Worked problems in antibody design against a DUF7079 domain-containing protein

The target is a DUF7079 domain-containing protein from an unclassified Pseudomonas: MIDRERLWLDIAELWLDTEQDEAALRHLAAVLRASGLSREELNAIYLFEVAPLVWPNCWSVAGVWSGFEPSWLIAQCRRNQQRGGWHRLKCRLLRWPMTYANREDWQRVMHML
The starting binder is an antibody Fv, numbered sequentially along each chain, VH and VL: VH: EVQLVQSGAEVKKPGASVKVSCKASGYTFTSHFMYWVRQAPGQGLEWIGEIRLPILVTNFNEKFKSRATLTVDTSTSTAYLELSSLRSEDTAVYYCARQYPLRYWGQGTLVTVSS VL: DIQMTQSPSSLSASVGDRVTITCKASQNIYYYAAWFQQKPGKAPKGLIRSADALRSGVPSRFSGSGSGTDFTLTISSLQPEDFATYYCQQDAGSPWTFGQGTKVEIK

Predicted structure:
Amino acid sequence: MIDRERLWLDIAELWLDTEQDEAALRHLAAVLRASGLSREELNAIYLFEVAPLVWPNCWSVAGVWSGFEPSWLIAQCRRNQQRGGWHRLKCRLLRWPMTYANREDWQRVMHML
Amino acid sequence: EVQLVQSGAEVKKPGASVKVSCKASGYTFTSHFMYWVRQAPGQGLEWIGEIRLPILVTNFNEKFKSRATLTVDTSTSTAYLELSSLRSEDTAVYYCARQYPLRYWGQGTLVTVSS
Amino acid sequence: DIQMTQSPSSLSASVGDRVTITCKASQNIYYYAAWFQQKPGKAPKGLIRSADALRSGVPSRFSGSGSGTDFTLTISSLQPEDFATYYCQQDAGSPWTFGQGTKVEIK
């Protein structure tokens, strides 16, 4: 069983300057498959836990660097996991700017499950 | 098809500056960060820093921050590393690399610093 | 800075051997380890990212494992083209740092 911390770290790489070829997407799909979570839960992790934290990296002048600091990423994703309906509504309303850079890649991964 | 072609070898005296170029092709230059790494003769690899495109934000290894400058010319798809106040320990092969973490590498530019 | 310590610093092996190289980080780097191959006179080539993710075009005899502080690169059946120097790298914290290298030579 792959723990949720691995999922947060691996999903967040979609917002870095990472390789997004078929091999990279198959590897991400394998990690997500090993978690045992449904597609619904995996989409929730992507949209509500990871994206709202890291999406400014694609828009920020003062960007996060060399990858996201892992202990910070894990702590903030855990906080987002515990947020309620207002947060989820905000994420749905901001879906496009948060996910535009990688939503097609994410959908390809979801089809590989 | 991604190619990073670097400028030729340089010989410099201590205290001088060097500017190494890295011409990119085979991809949308402004869509990816450019990273710089060096390797002293017979030694391991050392990360210098990166320049983030298209916003041109830089991040450096603190060791080089006071002496290194990273720039780009988007009209020619070329990245530049300038290193000032050269010392003999700066003798190394300097590489540009693209894509986190470091998938595509230039051929390297030997910079020799000798009195 | 996060230190990456490789072991061994060199090894001799024959074609067909299973080769294992280890890398230890001075602090928890989670899964943020990469492995590179470098042949003399050439730029490094990325083999593995994120501890265990094989990069495109890298033969399947290469594999990576580990998390936290201990990481391993394995070549399941060494080929003539695999004689090179191998480096681990962490990308968990700035500055990115590399191991000192492991030279794999013909026995």
Every structure and every effect on binding described here is computed by a prediction model, not measured.

Problem 1. Could the double substitution S50N and D52A in VL boost the predicted affinity of the binder for the target? Both positions lie in CDR-L2. In the reference, meaning the best design so far, VL S50 hydrogen-bonds to target E13, while VL D52 forms a salt bridge with target R6 and a hydrogen bond to target H27.

Solution. No, the model expects weaker binding, so the reference stays. Neither new side chain settles into a reliable position in the model. A likely reason is that alanine has no charge with which to answer R6. The two substitutions came together, however, so the share owed to S50N is unknown.

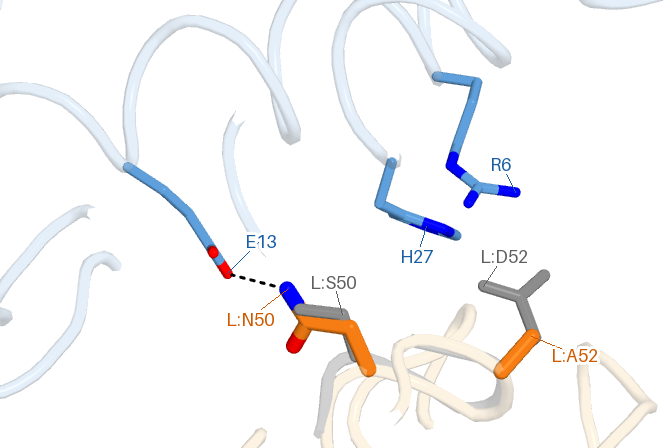
VL S50N and D52A, with the old side chains in gray, the new ones in orange and target residues R6, E13 and H27 in blue. Only one of the repeated predictions is pictured each time, with dashes for its possible hydrogen bonds; the text goes by what most predictions agree on, which may be fewer bonds.

Problem 2. Would you please tell me where the D91Y variant of VL stands relative to the reference in terms of predicted binding to the target? This residue sits in CDR-L3, where the aspartate only grazes target S66.

Solution. Ahead of the reference, by prediction, and D91Y is carried forward. The new tyrosine makes only slight contact, now with target E13. Nearby, VL S50 gives up its hydrogen bond to E13 and gains one from its backbone to target R6. These contacts are too thin to explain the gain fully; removing a negative charge from the neighborhood of acidic E13 may contribute.

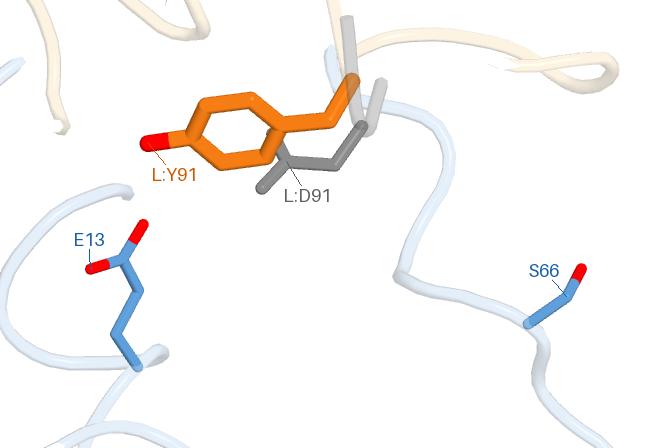
VL D91Y beside target residues E13 and S66.

Problem 3. Does the D52E variant of VL hold on to the target more tightly in the model? In the reference, D52 in CDR-L2 pairs with target R6 through a salt bridge and hydrogen-bonds to target H27. The substitution keeps the negative charge and lengthens the side chain.

Solution. Seemingly not; its predicted grip loosens, and the reference is unchanged. E52 still forms the salt bridge with R6, but it merely rests against H27 instead of hydrogen-bonding to it, and the backbone hydrogen bond from VL S50 to R6 disappears. Charge alone therefore seems insufficient here: the shorter acid probably suits the site better.

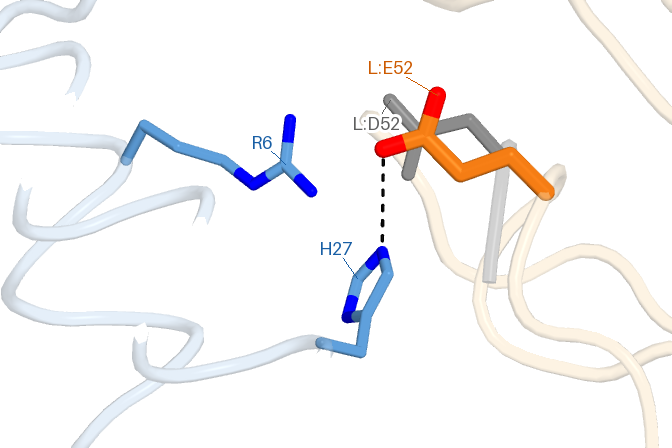
VL D52E beside target residues R6 and H27.

Problem 4. Say whether H32S in VH together with Y32R in VL hurts or helps the binder's predicted binding to the target. VH H32, in CDR-H1, hydrogen-bonds to target D17 and lies against it. VL Y32, in CDR-L1, covers target L9 and P70.

Solution. Helps, according to the model, and both substitutions join the reference. VH S32 still touches D17 but without the hydrogen bond. VL R32 hydrogen-bonds to the backbone of target F68 and stays against P70, which VL A92 now touches too. A backbone-to-backbone hydrogen bond between VH Y100 and D17 is lost. The long, polar arginine plausibly helps by reaching F68, but the pair was tried together and the credit cannot be divided.

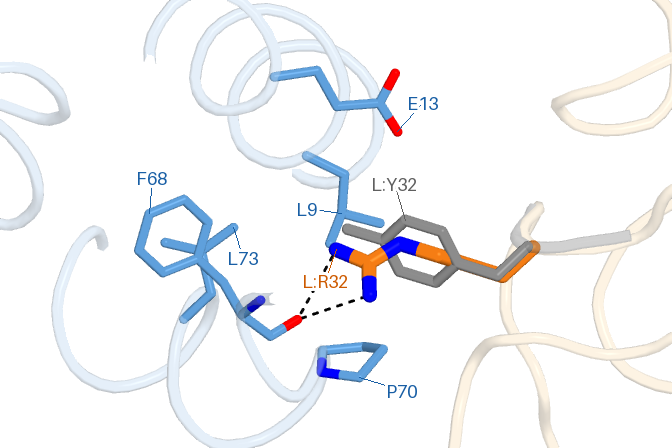
VL Y32R beside target residues L9, E13, F68, P70 and L73.

Problem 5. Does the model expect the target to be held less tightly after R52Q in VH? R52 belongs to CDR-H2. Its side chain hydrogen-bonds to the backbone of target V64 and lies along V64, W65 and S66.

Solution. No, about equally tightly by prediction, so the reference stays as it is. Q52 merely skims V64 and S66. Since so much contact vanishes at so little predicted cost, the arginine's contacts in this pose probably contribute little.

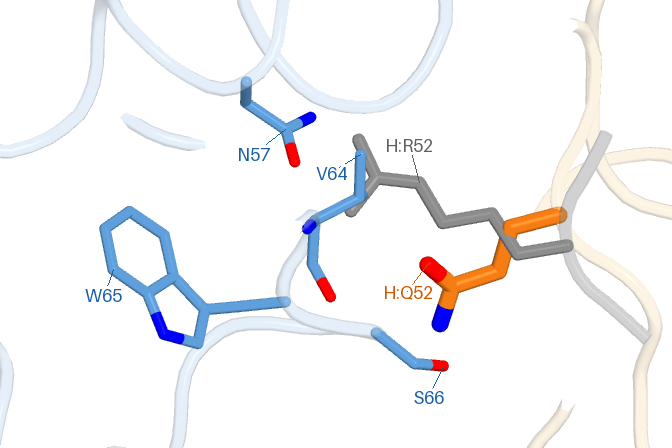
VH R52Q beside target residues N57, V64, W65 and S66.

Problem 6. Could S32T in VH boost the predicted affinity of the binder for the target? The serine, in CDR-H1, sits against target D17. Threonine adds one methyl group and keeps the hydroxyl.

Solution. No, predicted binding stays about level, and S32 is retained. T32 sits against D17 just as the serine did. The two side chains are both small and polar, which probably explains why the model hardly distinguishes them.

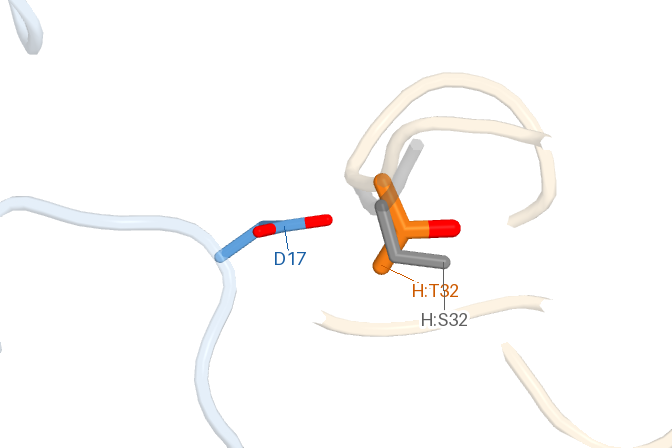
VH S32T beside target residue D17.

Problem 7. Would you please tell me where the F33Y variant of VH stands relative to the reference in terms of predicted binding to the target? F33 is in CDR-H1. Its backbone hydrogen-bonds to target D17, and its ring rests on D17 and S66.

Solution. About level with the reference in the prediction, so F33 stays. Y33 keeps the backbone hydrogen bond and the contact with D17, and its side chain adds a hydrogen bond to the backbone of target W65. It no longer rests on S66, though VH E50 now does. The added polar contact may simply be offset by the lost one.

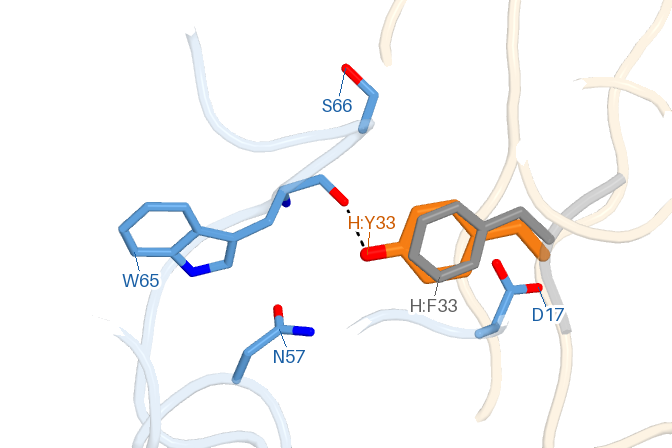
VH F33Y beside target residues D17, N57, W65 and S66.

Problem 8. Does the VH variant carrying E50H and R52H hold on to the target more tightly in the model? Both positions are in CDR-H2. E50 hydrogen-bonds to target S66; R52 hydrogen-bonds to the backbone of target V64 and covers V64, W65 and S66.

Solution. Seemingly not; its predicted grip stays similar, and neither histidine is kept. H50 preserves the hydrogen bond to S66 and also lies against it, while H52 touches only V64. VH F33 shifts its contact from D17 to W65 and loses its backbone hydrogen bond to D17. Histidine can still offer a polar contact to S66, which may be why replacing the acid costs little.

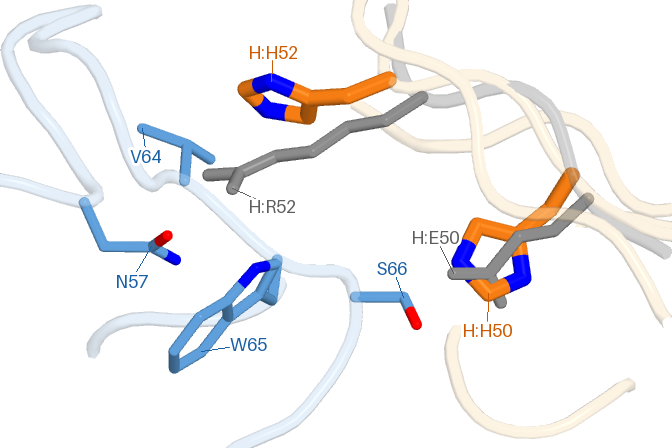
VH E50H and R52H beside target residues N57, V64, W65 and S66.

Problem 9. Say whether Y100A in VH together with R32L in VL hurts or helps the binder's predicted binding to the target. VH Y100, in CDR-H3, spreads over target L16, T18 and G67. VL R32, in CDR-L1, hydrogen-bonds to the backbone of target F68 and rests on P70.

Solution. Hurts, by prediction, and the reference stands. VH A100 is left with only a backbone-to-backbone hydrogen bond to D17, which the tyrosine did not make. VL L32 still rests on P70 but cannot hydrogen-bond to F68. VH Y35 gains a hydrogen bond to D17, while VL S50 loses one to R6. The variant gives up both an aromatic ring and a charged side chain, and either loss could be responsible.

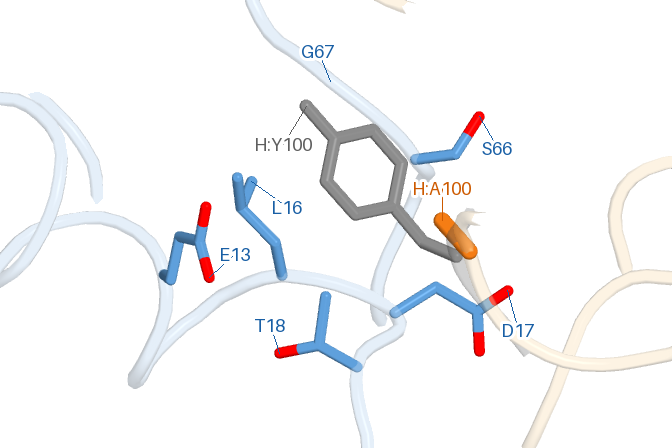
VH Y100A beside target residues E13, L16, D17, T18, S66 and G67.

Problem 10. Does the model expect the target to be held less tightly after P54R in VH? P54 is in CDR-H2 and has no lasting contact with the target.

Solution. No, more tightly, the model predicts, and P54R enters the reference. R54 itself only brushes target D17, C58 and S60. Around it, VH Y27 comes to rest on target E19, VH S32 hydrogen-bonds to the backbone of D17, and VH F33 moves from D17 to W65, losing its backbone hydrogen bond. The direct contacts explain little; a positive charge placed near acidic D17 may be favorable.

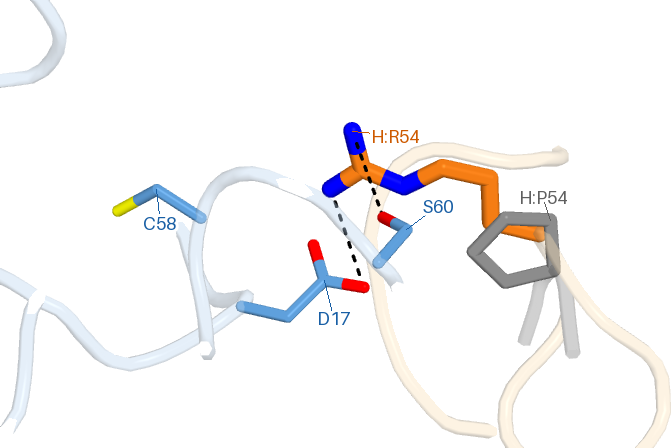
VH P54R beside target residues D17, C58 and S60.

Problem 11. Could Y100V in VH boost the predicted affinity of the binder for the target? In the current reference this CDR-H3 tyrosine covers target L16, T18, S66 and G67, and its backbone hydrogen-bonds to T18.

Solution. No, the model expects weaker binding, so Y100 stays. V100 touches only D17 and T18, with a backbone-to-backbone hydrogen bond to D17. VH R103 and VL R55 both pick up contacts with E19, yet VH Y27 leaves E19 and VH S32 loses its hydrogen bond to D17. Valine is probably too small to cover the surface that the aromatic ring covers.

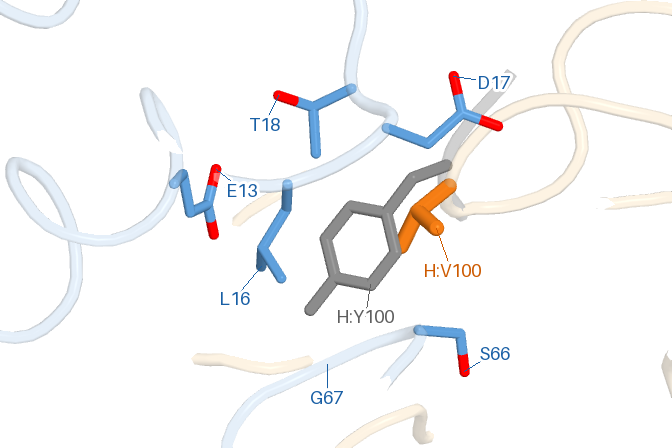
VH Y100V beside target residues E13, L16, D17, T18, S66 and G67.

Problem 12. Would you please tell me where the S50Y variant of VL stands relative to the reference in terms of predicted binding to the target? S50, in CDR-L2, hydrogen-bonds to target R6 through both its backbone and its side chain.

Solution. Far behind the reference, by prediction, and S50 is kept. Y50 turns to E13, hydrogen-bonding to it and lying against it and H27, and both bonds to R6 are gone. The disturbance spreads: VL Y31 loses a hydrogen bond to target D3, VL R32 swaps the backbone of F68 for that of L9, and VH Y100 loses its backbone bond to T18. The likely cause is bulk where only a small side chain fits.

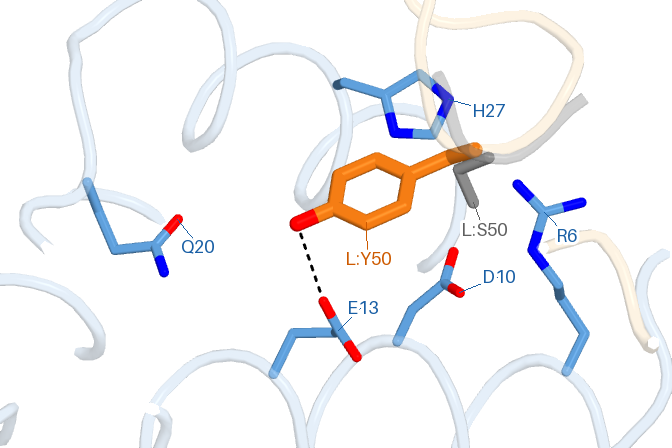
VL S50Y beside target residues R6, D10, E13, Q20 and H27.

Problem 13. Does the VH variant with Y35H and V57S hold on to the target more tightly in the model? Y35, in CDR-H1, hydrogen-bonds to target S66 and rests on it. V57, in CDR-H2, just reaches target G63.

Solution. Seemingly not; its predicted grip stays similar, and the reference is unchanged. H35 scarcely meets S66, while S57 now lies against V64. VH R54 gains a hydrogen bond to the backbone of target N57 and VH Q99 one to T18, but VH S32 loses its bond to D17. Gains and losses may roughly cancel, though the pair cannot be separated.

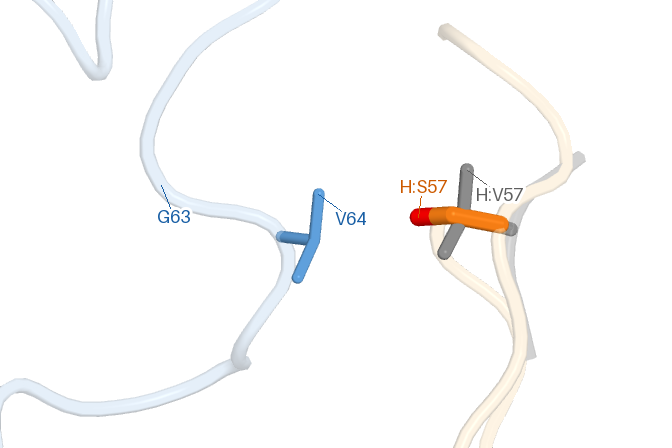
VH V57S beside target residues G63 and V64.

Problem 14. Say whether R32K in VL hurts or helps the binder's predicted binding to the target. R32, in CDR-L1, hydrogen-bonds to the backbone of target F68 and lies against P70.

Solution. Neither, to any clear degree in the prediction, so arginine remains. K32 still lies against P70 and exchanges the hydrogen bond to F68 for a salt bridge with target E13. Both side chains are long and positively charged, which probably lets either one serve.

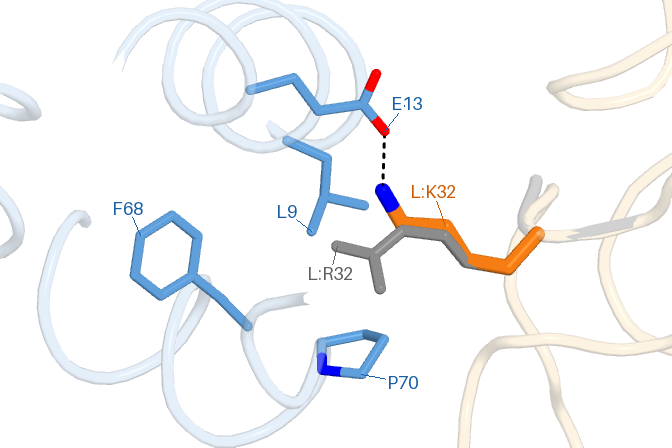
VL R32K beside target residues L9, E13, F68 and P70.

Problem 15. Does the model expect the target to be held less tightly after D52A in VL, made alone? D52, in CDR-L2, holds target R6 by a salt bridge and H27 by a hydrogen bond.

Solution. Yes, less tightly, the model predicts, and D52 stays. A52 has no lasting contact with the target. Both hydrogen bonds from VL S50 to R6 also vanish, and VL Y30 leaves target S71. Losing the charge opposite R6 is the probable cause.

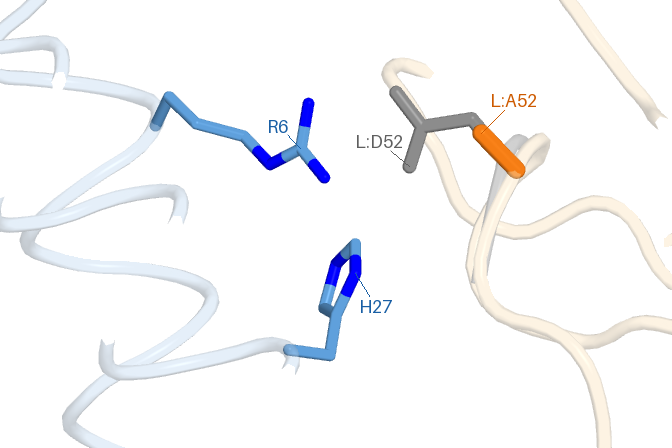
VL D52A beside target residues R6 and H27.

The best design overall is therefore the reference from Problem 10, which carries H32S and P54R in VH and Y32R and D91Y in VL, and is predicted to bind far better than the start: VH: EVQLVQSGAEVKKPGASVKVSCKASGYTFTSSFMYWVRQAPGQGLEWIGEIRLRILVTNFNEKFKSRATLTVDTSTSTAYLELSSLRSEDTAVYYCARQYPLRYWGQGTLVTVSS VL: DIQMTQSPSSLSASVGDRVTITCKASQNIYYRAAWFQQKPGKAPKGLIRSADALRSGVPSRFSGSGSGTDFTLTISSLQPEDFATYYCQQYAGSPWTFGQGTKVEIK

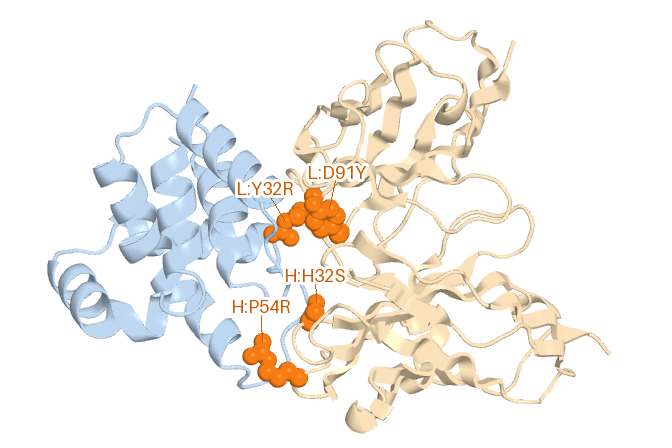
The whole final complex, with the target in pale blue, the binder in pale orange and the side chains that differ from the start as orange spheres.

What does this target want from a binder, as far as the predictions show? At VL 52 they favor aspartate opposite R6 and H27: alanine and the longer glutamate both fall behind. At VL 50 they favor a small serine. Tyrosine there is the costliest substitution tried, while asparagine was tested only alongside D52A and remains unjudged. At VH 100 they favor a large aromatic side chain over L16, T18 and G67. Valine alone is worse, and alanine is worse in a pair.

At VL 32 a long, positive side chain looks suitable, with arginine and lysine about equal; the evidence against tyrosine and leucine comes only from paired changes. Arginine at VH 54 and tyrosine at VL 91 are each favored by a single direct comparison, with reasons that remain tentative. VH 32, 33, 50, 52, 35 and 57 tolerate the changes tried after Problem 4, although only those at 35 and 57 were tested with P54R in place, and R52 forms a salt bridge with D17 in the final model. The predictions thus advise against removing the acid at VL 52, adding bulk at VL 50 or shrinking the ring at VH 100.